The target is bacterial NADH-quinone oxidoreductase subunit C: MTSEEIYNILQTKFGDKILGFESELPVESYIVADPMAIKDICLYLRNDENLKFDTLMCLSGVDDANGEKSKDEEDMDVITGGTLSVYYNLDSIELGHKINLKVSTPREDPKVESVESVWKCADWHEREVFDMFGTVFLNHPDLRRILMPEDWEAGYPLRKDYKNPEFYQGMKIPY

The starting design is a 66-residue minibinder: SYDEYLKKLAIYKLKFYYYFLKERNGNSEKMKKITEVFKEYLKEAEESDGRTALLYYISFYREFLN

The binder lays its first and third helices across a site with mixed chemistry. A target helix presents Trp124, Glu128 and Met132, a strand offers backbone hydrogen bonds around Ser60, and loops supply Val27, Glu28, Leu147 and Leu158. All structures and outcomes here are computed, and none was measured in a lab. Each mutant is built from, and compared with, the best design so far, called the working design.

## Mutant 1: Y2K/L9N/Y61M

Y2K/L9N/Y61M comes out far behind the start in the prediction. Binder Tyr2 and Tyr61 give up the side chains that hydrogen-bond to the target backbone at Ile146 and Asp63, while Leu9, which rests on target Glu128, turns polar. The model cannot place this mutant reliably, and no single swap can be blamed.

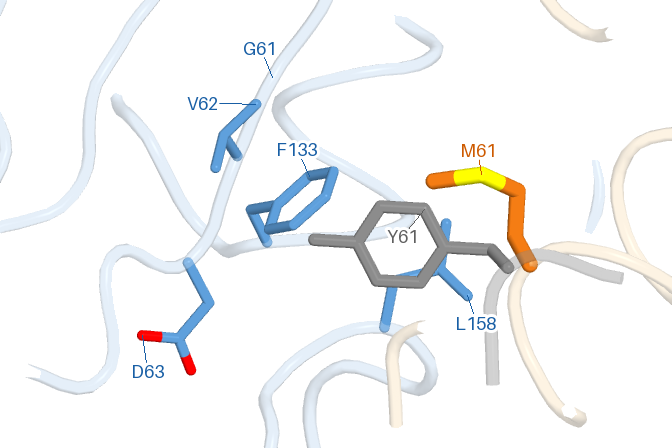
Y61M beside target Asp63, Phe133 and Leu158, with the old side chain gray, the new one orange and target residues blue. Here and below, any dashes link polar atoms that lie close in one sampled model; some don't hold up in repeat predictions, and the text doesn't count them.

## Mutant 2: Y5E/E23I/I58K

With Y5E/E23I/I58K, computed binding drops sharply, and no dependable pose emerges. In the starting binder, Tyr5 lies against target Trp124, Glu23 against target Val27 and Glu28, and Ile58 against target Met132 and Leu158. Putting a charged lysine on that last, greasy patch is one plausible cost.

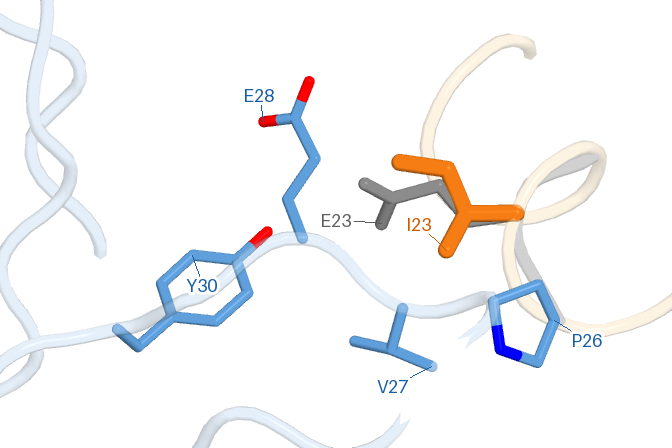
E23I, overlaid on the earlier pose, near target Val27, Glu28 and Tyr30.

## Mutant 3: Y2E

Y2E is a better predicted binder and becomes the working design. Binder Tyr2's hydrogen bond to the backbone of target Ile146 gives way to Glu2 packing against target Trp124. Binder Leu6 and Leu9 now reach that tryptophan too, so the gain may come from a snugger fit around its large ring.

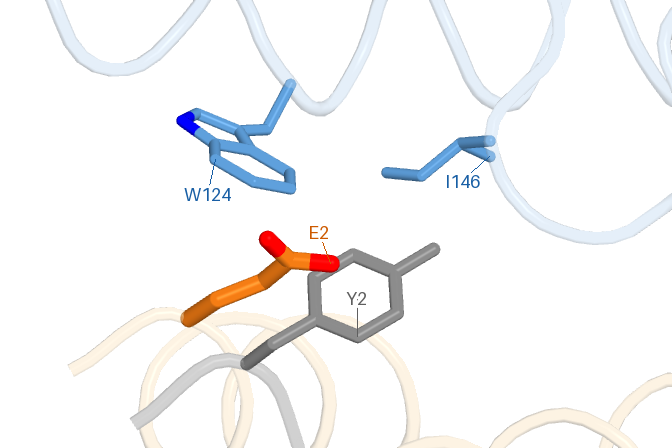
Y2E with target Trp124 and Ile146.

## Mutant 4: Y5L/L9R/E23Y

By the model, Y5L/L9R/E23Y is much less likely to bind. Binder Leu9 nestles among target Trp124, His125 and Glu128, where arginine may fit poorly despite the nearby negative charge. The other swaps remove a ring beside target Trp124 and add one beside target Val27. Without a trustworthy pose, the cause stays open.

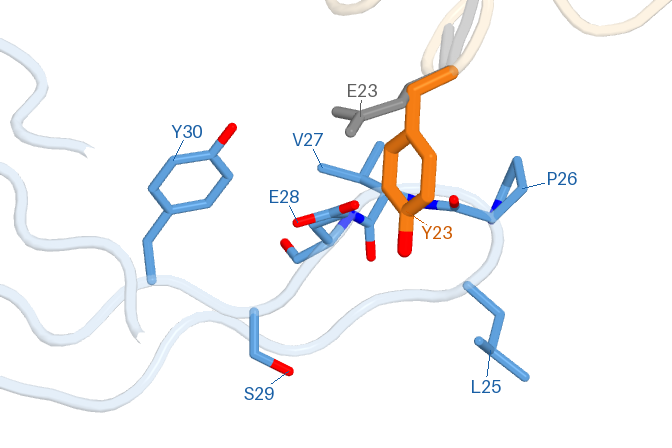
E23Y, overlaid on the earlier pose, along target Leu25 to Tyr30.

## Mutant 5: Y17W/Y61V/N66E

Y17W/Y61V/N66E is far inferior by the score, and its placement is uncertain. Binder Tyr17 and Tyr61 hydrogen-bond to the target backbone at Gly61 and Asp63, and neither replacement has a hydroxyl. Losing those bonds could outweigh any attraction between binder Glu66 and target Lys160, which the original asparagine touches.

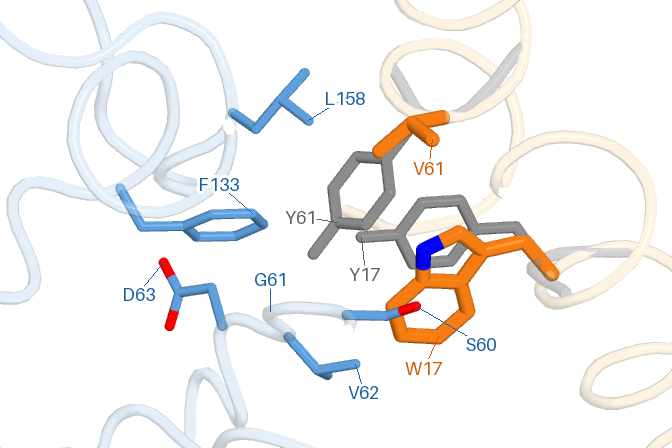
Y17W/Y61V, overlaid on the earlier pose, near target Gly61, Asp63 and Phe133.

## Mutant 6: L9T/K13N

Computed binding falls steeply with L9T/K13N, leaving no convincing pose. Binder Lys13 forms a salt bridge with target Glu128 and a hydrogen bond to the backbone of target Leu59. Asparagine is neutral and probably too short to substitute, while threonine offers less nonpolar surface than binder Leu9. Either could matter.

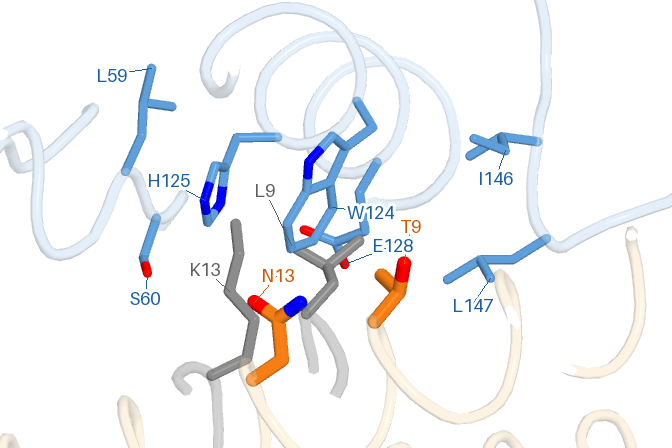
L9T/K13N among target Leu59, Trp124, His125 and Glu128.

## Mutant 7: Y12R/E23N

Y12R/E23N comes out far ahead in the prediction, and both swaps carry forward. Where binder Tyr12 only grazes the strand, Arg12 lies against target Met57 and hydrogen-bonds to its backbone. Binder Asn23 bonds to the backbone of target Val27 and Glu28, and presumably relieves repulsion between that glutamate and the old Glu23.

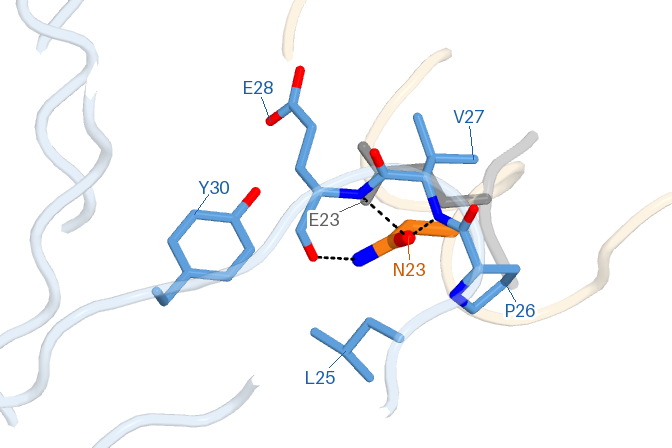
E23N beside target Leu25, Val27, Glu28 and Tyr30.

## Mutant 8: K15E

K15E leaves computed binding about the same and is not kept. Neither side chain at binder position 15 makes lasting contact with the target, which likely explains why reversing its charge matters so little.

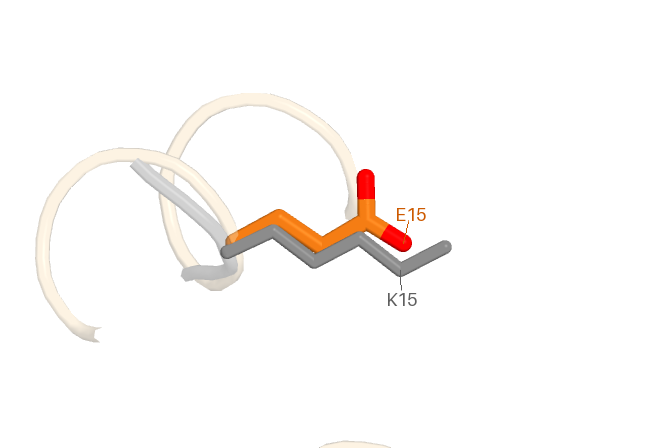
K15E, with no target residue close enough to draw.

## Mutant 9: R12Y

R12Y is a poorer predicted binder, so arginine stays. The restored tyrosine touches target Cys58 but loses both the packing and the backbone hydrogen bond at target Met57. A new bond from binder Arg51 to the backbone of target Ile146 apparently does not compensate. This lone swap shows that binder Arg12 contributes in its own right.

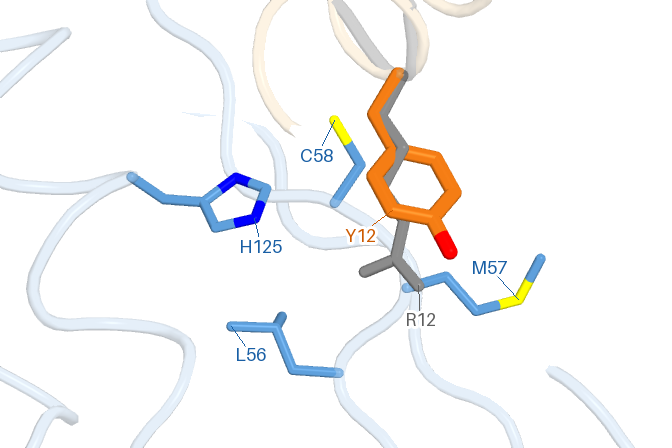
R12Y beside target Met57, Cys58 and His125.

## Mutant 10: Y5E/F20L

The prediction puts Y5E/F20L roughly level with the working design, which stays unchanged. Binder Glu5 loses tyrosine's hydrogen bond to the backbone of target Cys121 but still leans on target Trp124. Binder Leu20 covers target Val62 and Tyr87 as phenylalanine does, suggesting that this patch does not require a ring.

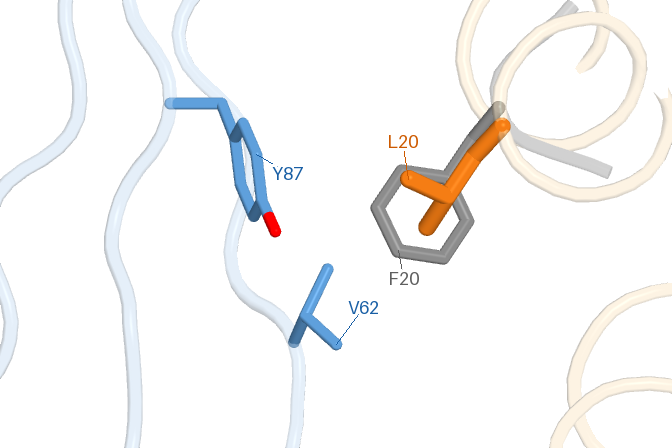
F20L against target Val62 and Tyr87.

## Mutant 11: L9M/Y57M

Computed binding goes up with L9M/Y57M, making it the working design. Binder Met9 keeps leucine's contacts with target His125 and Glu128 and also reaches target Trp124, perhaps because it is longer and more flexible. Binder Met57 still touches target Glu128, though without tyrosine's hydrogen bond. The credit belongs to the pair.

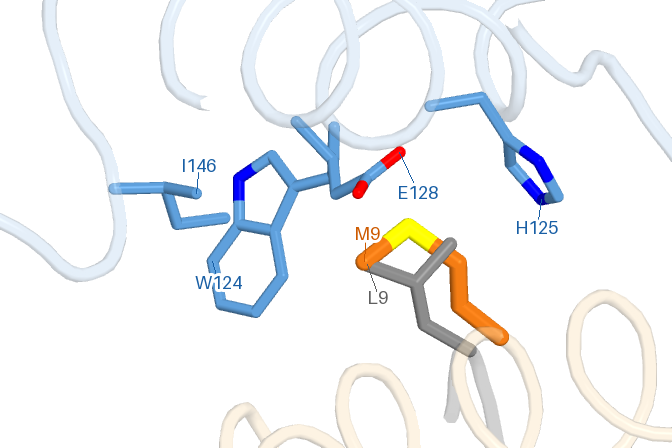
L9M among target Trp124, His125 and Glu128.

## Mutant 12: Y5E/Y19R/L54M

Y5E/Y19R/L54M is superior by the score, and all three swaps are kept. Binder Tyr19 has no regular partner, whereas Arg19 meets target Val27 and forms a salt bridge with target Glu28. Binder Met54 retains target Leu147 and picks up target Glu128, while binder Glu5 stays on target Trp124. The new charge pair is an appealing explanation, but it is not tested alone.

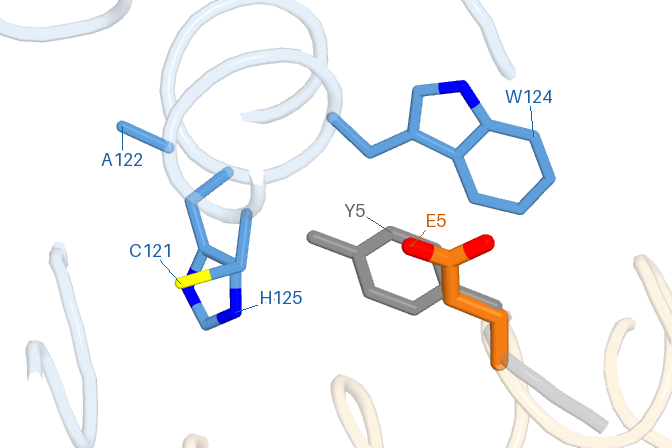
Y5E near target Cys121 and Trp124.

## Mutant 13: E2Y/F20L

E2Y/F20L is about as likely to bind, by the model, and is set aside. Binder Tyr2 now sits on target Trp124 as glutamate does, and binder Leu20 preserves the contacts with target Val62 and Tyr87. Glutamate's earlier advantage may therefore depend on the surrounding sequence.

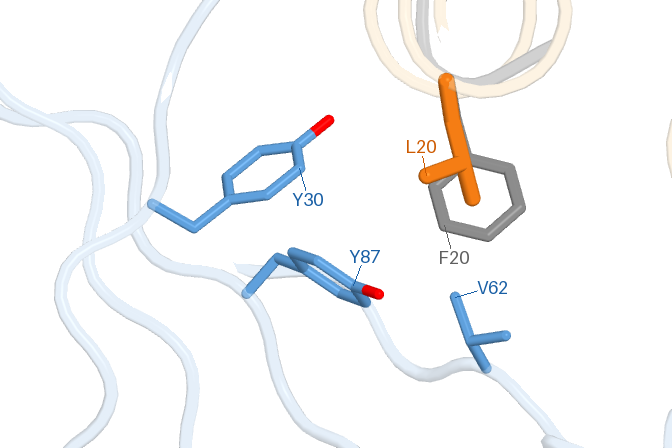
F20L with target Tyr30, Val62 and Tyr87.

## Mutant 14: K15E/F38A

Computed binding holds about steady with K15E/F38A, and neither swap is adopted. Binder positions 15 and 38, the latter in the second helix, have no consistent target contact before or after.

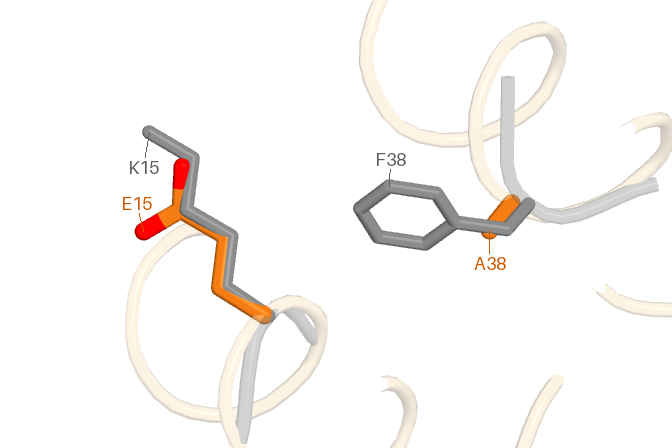
K15E/F38A, with no target residue near enough to show.

## Mutant 15: F16N/F20S

F16N/F20S lands far behind in the prediction. Both binder phenylalanines press against target Tyr87, and neither replacement does. Binder Asn16 gains hydrogen bonds to target Ser60 and Asn89, but binder Ser20 finds no stable partner, and binder Arg12 and Arg19 lose packing too. The polar bonds seem a poor trade for nonpolar coverage.

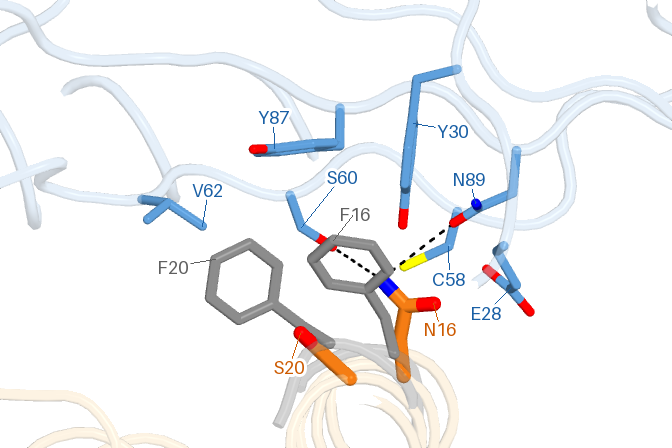
F16N/F20S near target Ser60, Val62, Tyr87 and Asn89.

## Mutant 16: M9N/R19H/F20R

M9N/R19H/F20R is a much poorer predicted binder. Binder Asn9 no longer reaches target Trp124 or His125, and binder His19 loses the salt bridge to target Glu28. Binder Arg20 keeps its neighbors and hydrogen-bonds to target Tyr87, but binder Arg12 lets go of target Met57. Several losses may add up here.

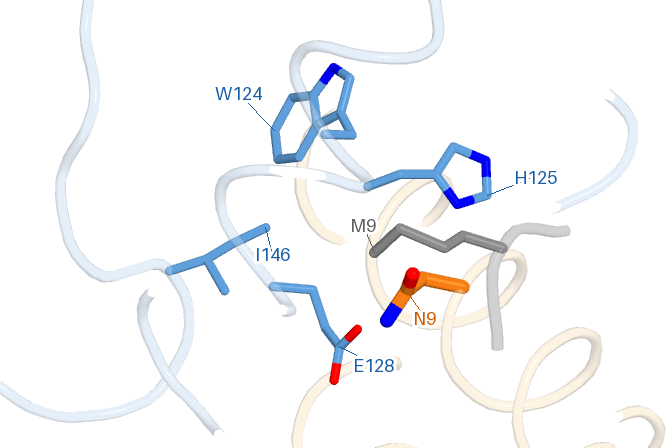
M9N among target Trp124, His125 and Glu128.

## What this target wants

The best design overall is mutant 12, which carries Y2E/Y5E/L9M/Y12R/Y19R/E23N/L54M/Y57M and comes out far ahead of the start in the prediction: SEDEELKKMAIRKLKFYYRFLKNRNGNSEKMKKITEVFKEYLKEAEESDGRTAMLYMISFYREFLN

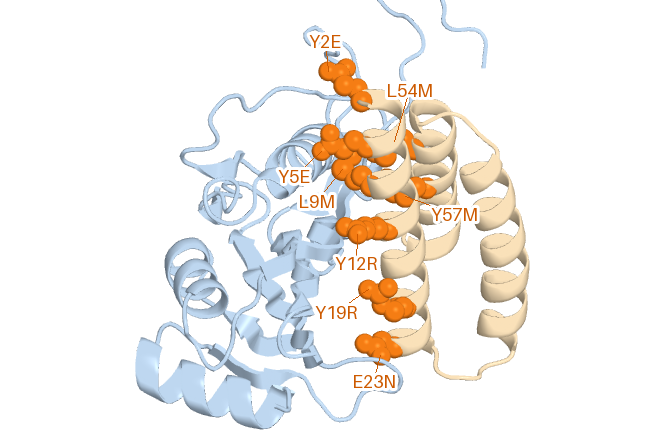
The final complex, with the target pale blue, the binder pale orange and side chains that differ from the start as orange spheres.

The model is confident in this interface, much of which runs along the binder's first helix. There the predictions favor methionine or leucine at position 9 near target Trp124, Arg12 reaching the backbone of target Met57, and Lys13 paired with target Glu128. They also favor Phe16 and a sizeable nonpolar residue at 20, phenylalanine or leucine, over target Tyr87. Beside target Glu28, the preferred binder combination is positive Arg19 and neutral, hydrogen-bonding Asn23.

Binder Tyr17 and Tyr61 appear worth keeping for their bonds to the target backbone, as does nonpolar Ile58 against target Met132, though these, like most positions, change only alongside others. Binder positions 15 and 38 tolerate the swaps tried. The predictions argue against polar or charged residues at 9, small polar residues at 16 and 20 together, shortening Lys13, and placing a negative charge next to target Glu28.